# Side-chain swaps at a nanobody interface with an ABM domain protein

An arginine projects from a strand of the target, an ABM domain-containing protein from Chloroflexota, placing a positive charge in a site rich in aromatic side chains. Mutants of a nanobody directed at this site were each made from, and compared with, the best design so far, termed the working design. All structures and effects on binding were computed with a model, and none was measured.

Target sequence: MFHVQRVFKSKPGKVREVATLAHRAAQNYSSAGQREDGFRVYFNIGTTPGEKNIVVLSWTADSLESVFRAENDVPKQNVKIWKALVSLTEENWIEFDEFLTPDKMVEVDDIIDSV

Starting nanobody sequence: QLQLVESGGGLVQAGGSMRLSCAASGTILIYDMGWHRQAPGKQRELVARIEGFFVYLDDSVKGRFTISRDNTKNTVYLQMNSLKVEDTAVYYCAAGSALRRQSPKDRYDYWGQGTQVTVSS

Predicted starting complex, target first:
């Protein structure tokens, strides 16, 4: 299981617009049944510690391929949304983090005894 | 060092259909994939892009072209329907890592050699 983050660096003054568009795009995907549950949107407009003008669309996925399942059609409502996102952002990227399952854990005492 | 090879181009009559393929030398899982075209005497232009879970289509091809990907075959497709003479161009496949921070307008690091599409009236 993976925690996935689609990150947008918005143009100055466009953070809430980018965040709103990302939220609507995720709702359209959930309504089409093409995505894992748990879409959330976070943003930093400059009043929160961290990098300014950042929007994060996050969710969980069972496989890396689910983000790139291009055989499924993009909802038609998202075509205009993505065009607007491109015009309002300076950069974007994706980050993946794997969920720490018990079988991937290391024994705590072994770690402590080695340091 | 991702290598991209386009195929499926050729001569087609106006109103016809054609499917282009782009085979990659390795996994395309973490790449944003796109198709560009260049007509004689014109600048290369973005036609279609598939970025994670969303698609871009240029206004000139919307409703006529469809982009898709098959990650198990490391292949991207461009289905072109209702072809017009103005679609005549060399079509290039391109790829850029989705993991890197980069402009959505200047994204591609790897390019194929191109395939000629000629639409006759």
């Amino acid at each position: 299981m993976f925690h996935v983050q689609r990150v947008f660096k918005s143009k100055p003054g466009k953070v809430r617009e980018v965040a709103t568009l990302a939220h609507r795009a995720a709702q359209n995907y959930s309504s089409a049944g093409q995505r894992e549950d748990g879409f959330r949107v976070y943003f930093n407009i400059g009043t929160t510690p961290g990098e300014k003008n950042i929007v994060v669309l996050s969710w969980t996925a069972d496989s890396l391929e689910s983000v790139f399942r291009a055989e499924n059609d993009v909802p038609k409502q998202n075509v205009k949304i993505w065009k607007a996102l491109v015009s309002l952002t300076e950069e974007n990227w994706i980050e993946f983090d794997e969920f720490l399952t018990p079988d991937k854990m290391v024994e705590v005492d072994d770690i402590i005894d080695s340091v | 060092q991702l290598q991209l090879v386009e195929s499926g181009g050729g001569l087609v009559q106006a109103g016809g259909s054609m499917r282009l393929s782009c085979a990659a030398s390795g996994t395309i899982l973490i790449y944003d994939m796109g198709w560009h075209r260049q007509a004689p005497g014109k600048q290369r232009e973005l036609v279609a892009r598939i970025e994670g879970f969303f698609v871009y289509l240029d206004d000139s091809v919307k409703g006529r072209f469809t982009i898709s990907r098959d990650n198990t075959k490391n292949t991207v497709y461009l289905q072109m329907n209702s072809l017009k003479v103005e679609d005549t161009a060399v079509y290039y496949c391109a790829a850029g890592s989705a993991l890197r921070r980069q402009s959505p307008k200047d994204r591609y690091d790897y390019w194929g050699q191109g395939t000629q599409v000629t639409v006759s009236s």

Residues are numbered sequentially along each chain, without an antibody numbering scheme. In the starting complex, binder CDR2 met target R6, Y29, V74 and W82, CDR3 paired its backbone with target N92 and I94, and CDR1 rested on target L64 and F68.

## The CDR2 salt bridge and the flanking loops

Binder E51, in CDR2, formed a salt bridge with target R6 and was shortened by the swap E51D. The mutant was a better predicted binder and became the working design. Aspartate kept the bridge while its neighbours shifted: binder I50, F53 and F54 gained contact with target E71, A26 and N78, respectively, and F53 left target W59. The shorter acid may have let the loop settle more favorably without giving up the charge pair.

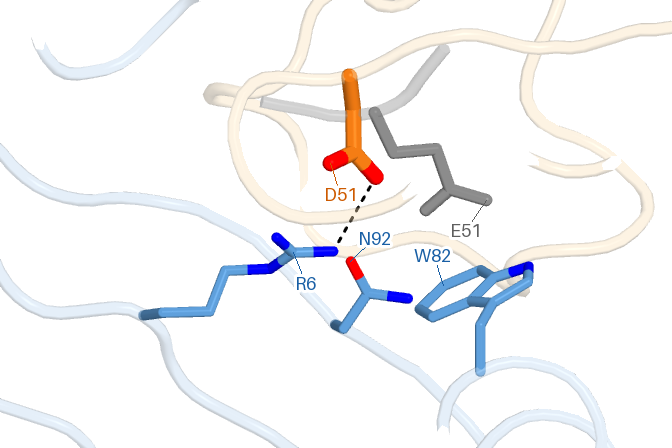
Binder swap E51D, with the old side chain in gray, the new one in orange, and target R6, W82 and N92 in blue. Here and below, any dashes link polar atoms that lie close in one sampled model; some don't hold up in repeat predictions, and the text doesn't count them.

Y31F removed the hydroxyl from a CDR1 tyrosine that had no persistent contact with the target. The swap was predicted to be neutral and was not kept. Phenylalanine found no steady partner either, which probably explains why the change mattered so little.

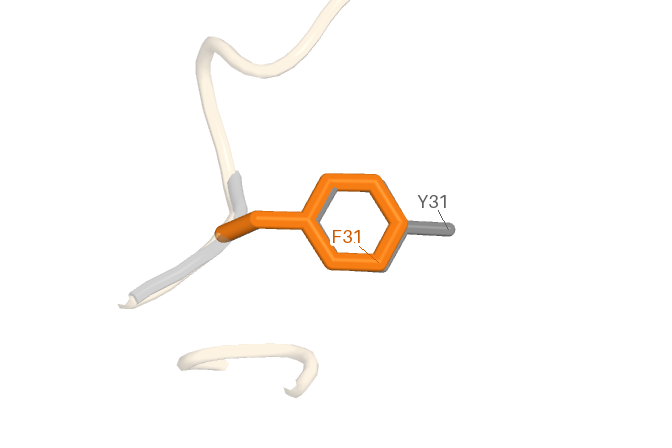
Binder swap Y31F, with no target residue near enough to be drawn.

In CDR3, R101Y replaced an arginine that lay against target W93 and formed salt bridges with target E51 and E91, close to the like charge of target K9. This mutant scored far below the working design. It could not be placed reliably on the target, so no new contacts could be assigned. Pairing with the acids probably outweighed any repulsion from the lysine, and a neutral ring could not supply it.

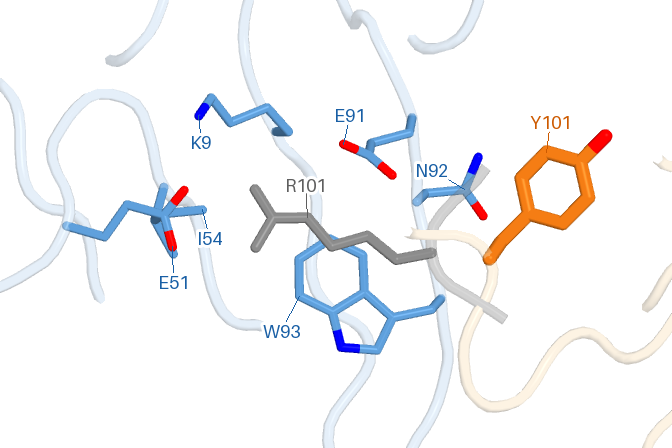
Binder swap R101Y among target K9, E51, E91 and W93.

## The hydrophobic pocket and the paired strand

The swaps I30P, F53M, Y56D and A98L were made together. Binder I30 in CDR1 had grazed target F68; in CDR2, F53 had occupied a pocket of target A25, A26, Y29, F39 and L57, and Y56 had leaned on target W82. Binder A98 in CDR3 had touched target F68 and shared a backbone hydrogen bond with target I94. The combination scored above the working design and was carried forward whole.

Binder M53 lay against target Y29, F39, L57 and W59, with a backbone hydrogen bond to target N78. Binder D56 stayed on target W82 and added a salt bridge to target K83, L98 kept the backbone bond and packed against target I94, and P30 brushed target F96. Binder L29, I50 and F54 parted from target E65, E71 and N78, respectively. The new charge pair, a flexible pocket residue and added strand packing could each have contributed, but their effects were not separated.

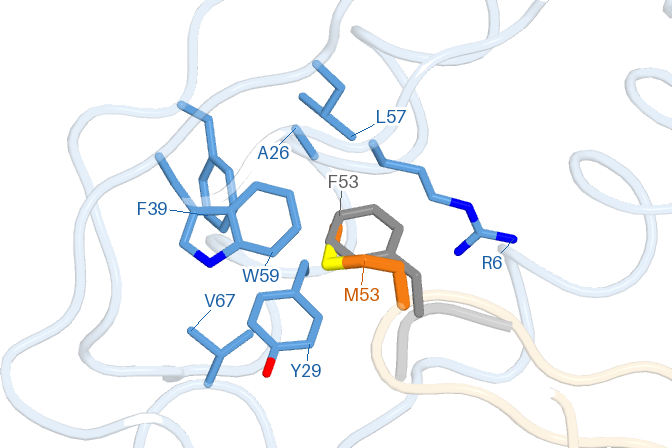
Binder swap F53M, with target residues including Y29, F39, L57 and W59.

Binder R107, in CDR3, hydrogen-bonded to the side chain and backbone of target N92 while sitting near the positive target R6. The swap R107Y was predicted to be deleterious. Tyrosine made no lasting contact, suggesting that the hydrogen bonds were worth more than relief from the like charge.

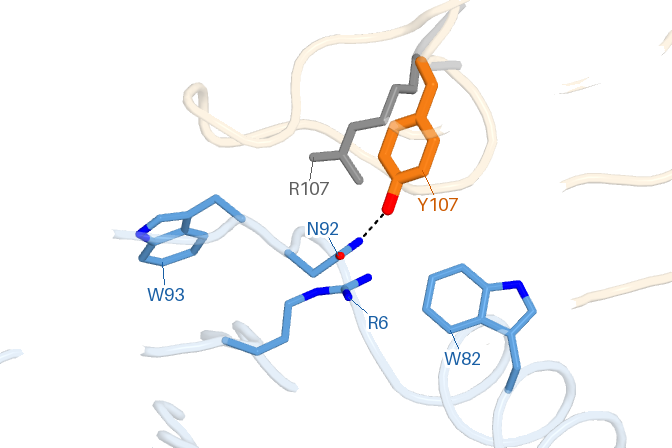
Binder swap R107Y beside target R6, W82, N92 and W93.

## The helix and its approaching loop

V55L lengthened a CDR2 side chain that rested on target V74. The swap was expected to help and joined the working design. Leucine spanned target V74 and V79, and binder I50 also came into contact with V74. The extra reach probably covered more of this nonpolar patch, where a target loop leads into a helix.

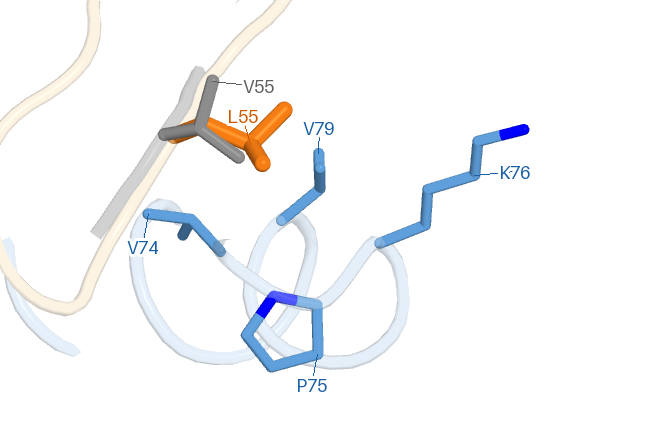
Binder swap V55L with target V74, P75, K76 and V79.

The adjacent binder D56, which lay against target W82 and paired its charge with target K83, was exchanged for a neutral amide in D56Q. The result was a poorer predicted binder. Glutamine stayed on W82 and hydrogen-bonded to it, but the salt bridge disappeared, as did the bonds from binder R107 to target N92. An acid appeared to suit this spot beside the lysine better.

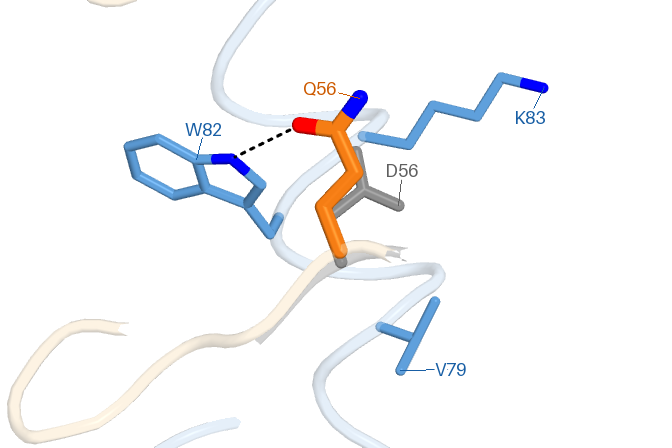
Binder swap D56Q with target V79, W82 and K83.

I50L moved the branch point of a CDR2 side chain in contact with target V74. The mutant scored about level with the working design, which kept isoleucine. Leucine touched the same valine, so this contact seemed tolerant of either aliphatic shape.

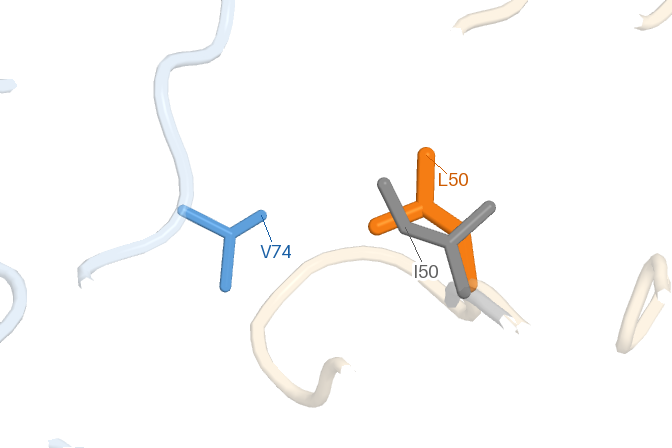
Binder swap I50L next to target V74.

Another mutant combined L29V in CDR1, L55M in CDR2, and L99F and S103R in CDR3. Binder L29 had contacted target L64, L55 had covered target V74 and V79, L99 had rested on target F96, and S103 had skimmed target E90 and E91. Together the swaps were predicted to be strongly deleterious. Binder V29 met target F68 instead of L64, the other new residues kept their predecessors' partners, and binder K105 left target V86. These modest changes did not explain so large a drop or single out a swap.

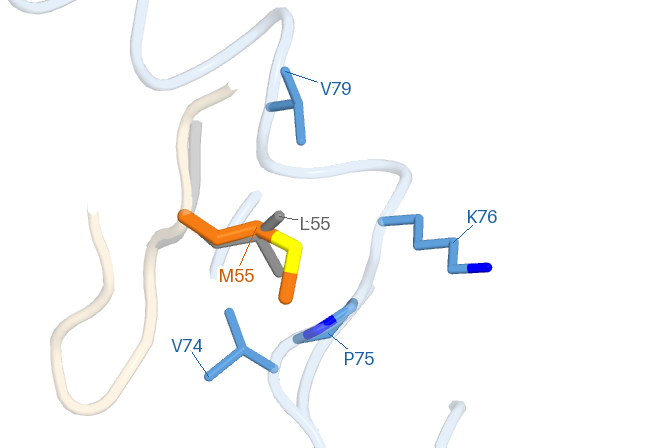
Binder swap L55M with target V74, P75, K76 and V79.

## The CDR3 side of the interface

The CDR3 swaps K105E and R107E were combined with P30I in CDR1 and L57Y in CDR2. Beforehand, binder K105 lay on target V86, R107 hydrogen-bonded to target N92, P30 sat against target F96, and L57 lightly touched target V79 and K83. The mutant scored below the working design. Binder I30 and E105 retained the earlier packing and Y57 made a backbone hydrogen bond to target K83, but E107 had no stable partner. Losing the N92 bonds was a plausible cause, as with R107Y, although the other swaps may have contributed.

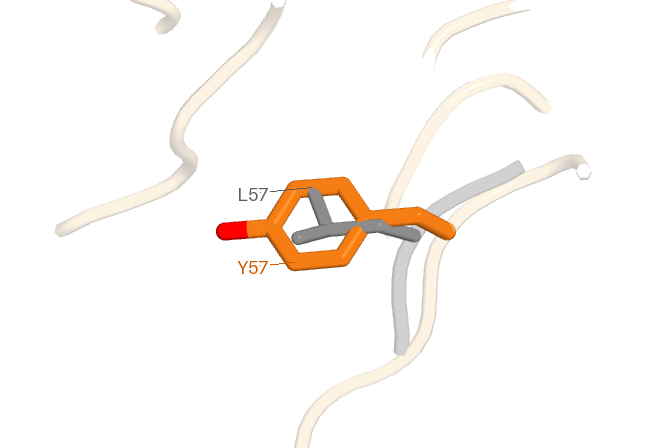
Binder swap L57Y, with no target residue close enough to appear.

S103I placed a branched hydrophobe at a CDR3 position that had made only glancing contact with target E90 and E91. It was expected to hurt. Isoleucine engaged those acids no more closely, and binder R107 lost its hydrogen bonds to target N92. A bulky nonpolar group may have been ill suited to this acidic edge, or may have disturbed the loop.

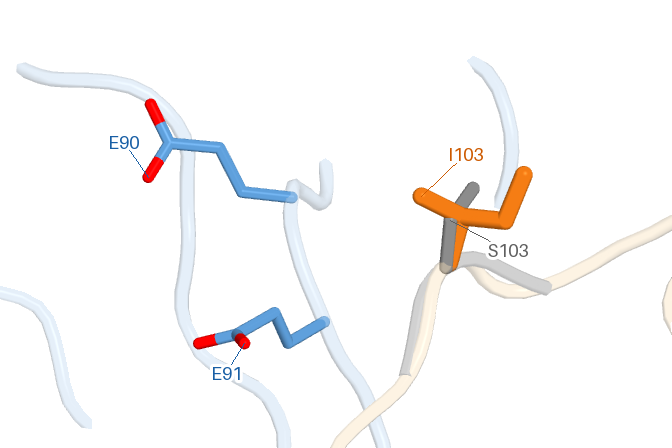
Binder swap S103I near target E90 and E91.

Binder Q102, whose backbone hydrogen-bonded to that of target N92, was shortened by Q102N. This mutant was a poorer predicted binder. The backbone bond survived, while binder R101 gained packing against target E91 and binder K105 lost contact with target V86. The contacts offered no clear explanation, though asparagine's different conformational preferences could have altered CDR3.

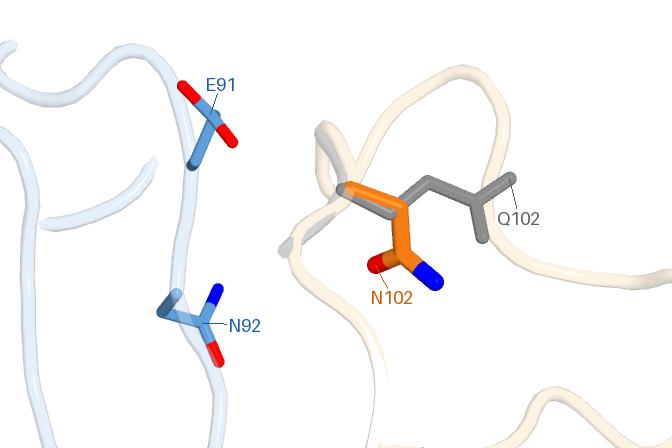
Binder swap Q102N alongside target E91 and N92.

G52N in CDR2 was introduced with L99F, Q102V and R107E in CDR3. Binder G52 had lain at the fringe of target Y29, N72 and V74, L99 had contacted target F96, and both Q102 and R107 had hydrogen-bonded to target N92. The set scored far below the working design.

Binder N52 hydrogen-bonded to target R6 and met target F68 and I94, but F99 left target F96, and neither V102 nor E107 bonded to target N92. Binder I50 lost target V74, while M53 lost target F39 and switched its backbone bond from target N78 to Y29. A loosened CDR3 and a displaced CDR2 probably outweighed the new contacts, with no single swap identifiable as the cause.

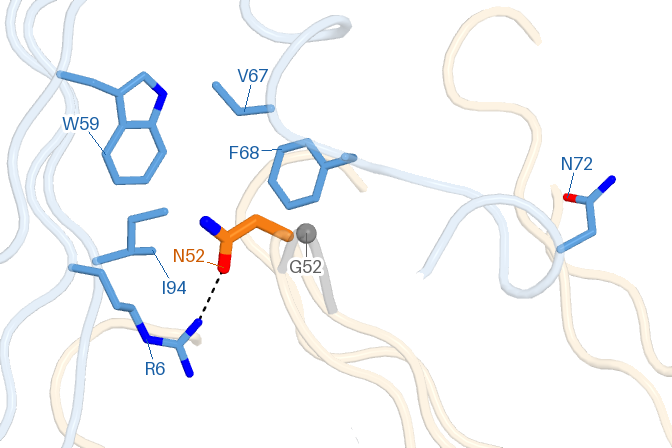
Binder swap G52N, with target residues including R6, F68, N72 and I94.

## CDR2 and the target's aromatic residues

R49Y replaced a CDR2 arginine that lay against target W82, near the like charge of target R6. The swap was predicted to be deleterious. Tyrosine stayed on the tryptophan, and binder framework residues R19 and S68 gained contacts with target E71, but binder R107 no longer bonded to target N92. The nanobody may have shifted as a whole, at a cost greater than any repulsion removed.

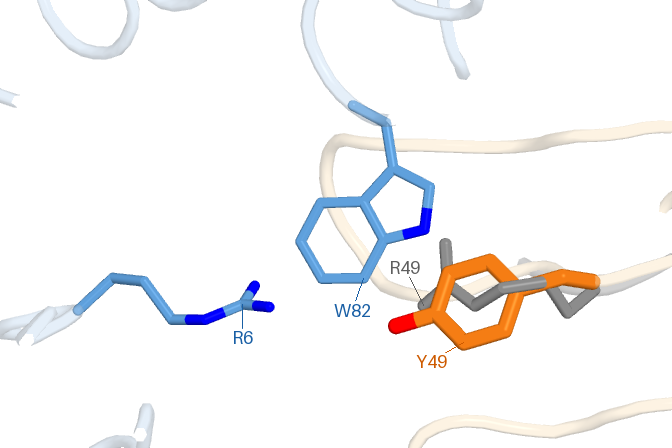
Binder swap R49Y with target R6 and W82.

Binder F54, in CDR2, nestled among target R6, F8, A25, W82 and L85. With the swap F54L, the design became a much poorer predicted binder. Leucine reached only W82 from that group, and binder I50 came away from target V74. The broad aromatic ring most likely filled a hollow that the smaller side chain could not span.

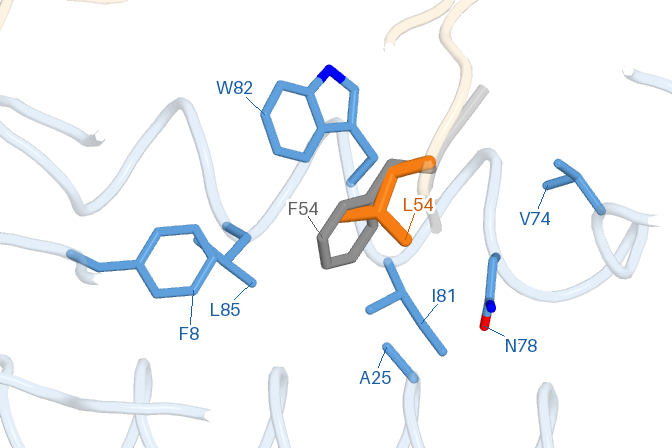
Binder swap F54L, with target residues including F8, A25, W82 and L85.

L55I in CDR2 was made alongside L99F, R100W and S103I in CDR3. Binder L55 had covered target V74 and V79, and L99 had lain on target F96; R100 had only brushed target N92 and W93, as S103 had target E90 and E91. These swaps were expected to hurt greatly. Binder I55 and F99 kept the same partners, and W100 and I103 remained peripheral. Although binder F54 gained target N78, I50 lost target V74, P104 lost target W82, and Q102 lost its backbone bond to target N92. Added bulk may have distorted CDR3. Only S103I had been tried alone, with a smaller predicted penalty.

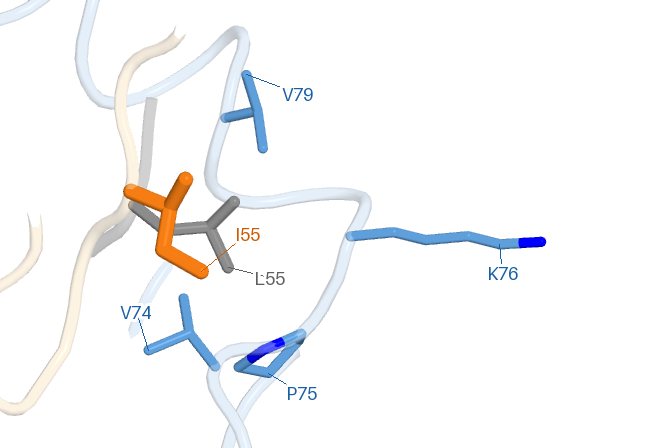
Binder swap L55I with target V74, P75, K76 and V79.

M53Y put a ring back at the CDR2 position where methionine contacted target A25, Y29, F39 and L57 and made a backbone hydrogen bond to target N78. The mutant scored below the working design. Tyrosine added target A26 and W59 but lost F39, its backbone bonded to Y29 instead of N78, and binder I50 left target V74. A rigid, hydroxyl-bearing ring may have fitted this largely nonpolar pocket less comfortably than flexible methionine.

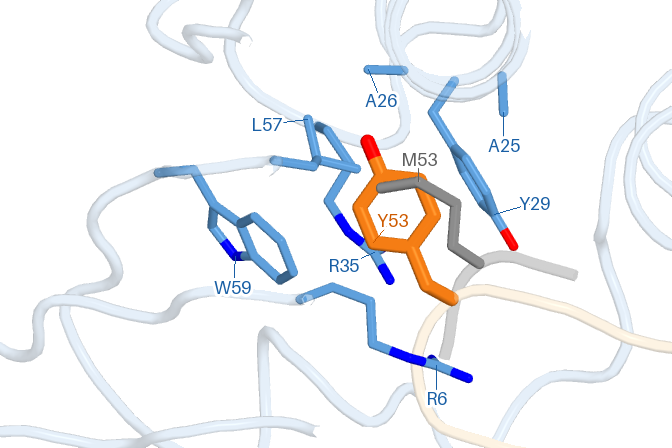
Binder swap M53Y, with target residues including A25, A26, Y29, L57 and W59.

## The interface as a whole

The best design overall was the one reached with V55L, which also carried E51D, I30P, F53M, Y56D and A98L. It was a far better predicted binder than the starting nanobody, and its interface was modelled with confidence.

Final nanobody sequence: QLQLVESGGGLVQAGGSMRLSCAASGTILPYDMGWHRQAPGKQRELVARIDGMFLDLDDSVKGRFTISRDNTKNTVYLQMNSLKVEDTAVYYCAAGSLLRRQSPKDRYDYWGQGTQVTVSS

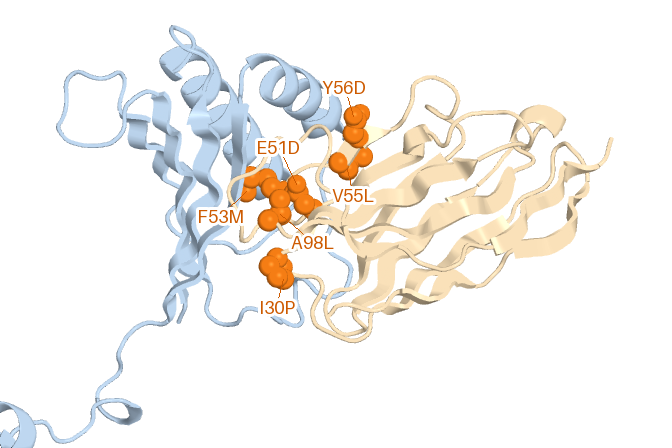
The whole final complex, with the target in pale blue, the binder in pale orange, and side chains that differ from the start as orange spheres.

In CDR2, the predictions favored a hydrophobic centre flanked by short acids. The centre comprised an aromatic ring at binder position 54 against target F8, W82 and L85, methionine over tyrosine at 53 in the pocket by target Y29, and leucine over valine at 55 across target V74 and V79. Aspartates at binder positions 51 and 56 paired with target R6 and K83.

In CDR3, they favored a backbone paired with target N92 and I94, supported by arginine at binder position 101 for target E51 and E91, and at 107 for target N92. Binder L98 and L99 covered target I94 and F96. Every mutant containing L99F scored far below the working design, although that swap was never tried alone.

The predictions argued against shrinking binder F54, removing the charge of D56, shortening Q102 or placing isoleucine at 103. They also disfavored trading binder R49, R101 or R107 for tyrosine, even though each had sat near a positive target residue. Conservative swaps at binder positions 31 and 50 were predicted to be neutral.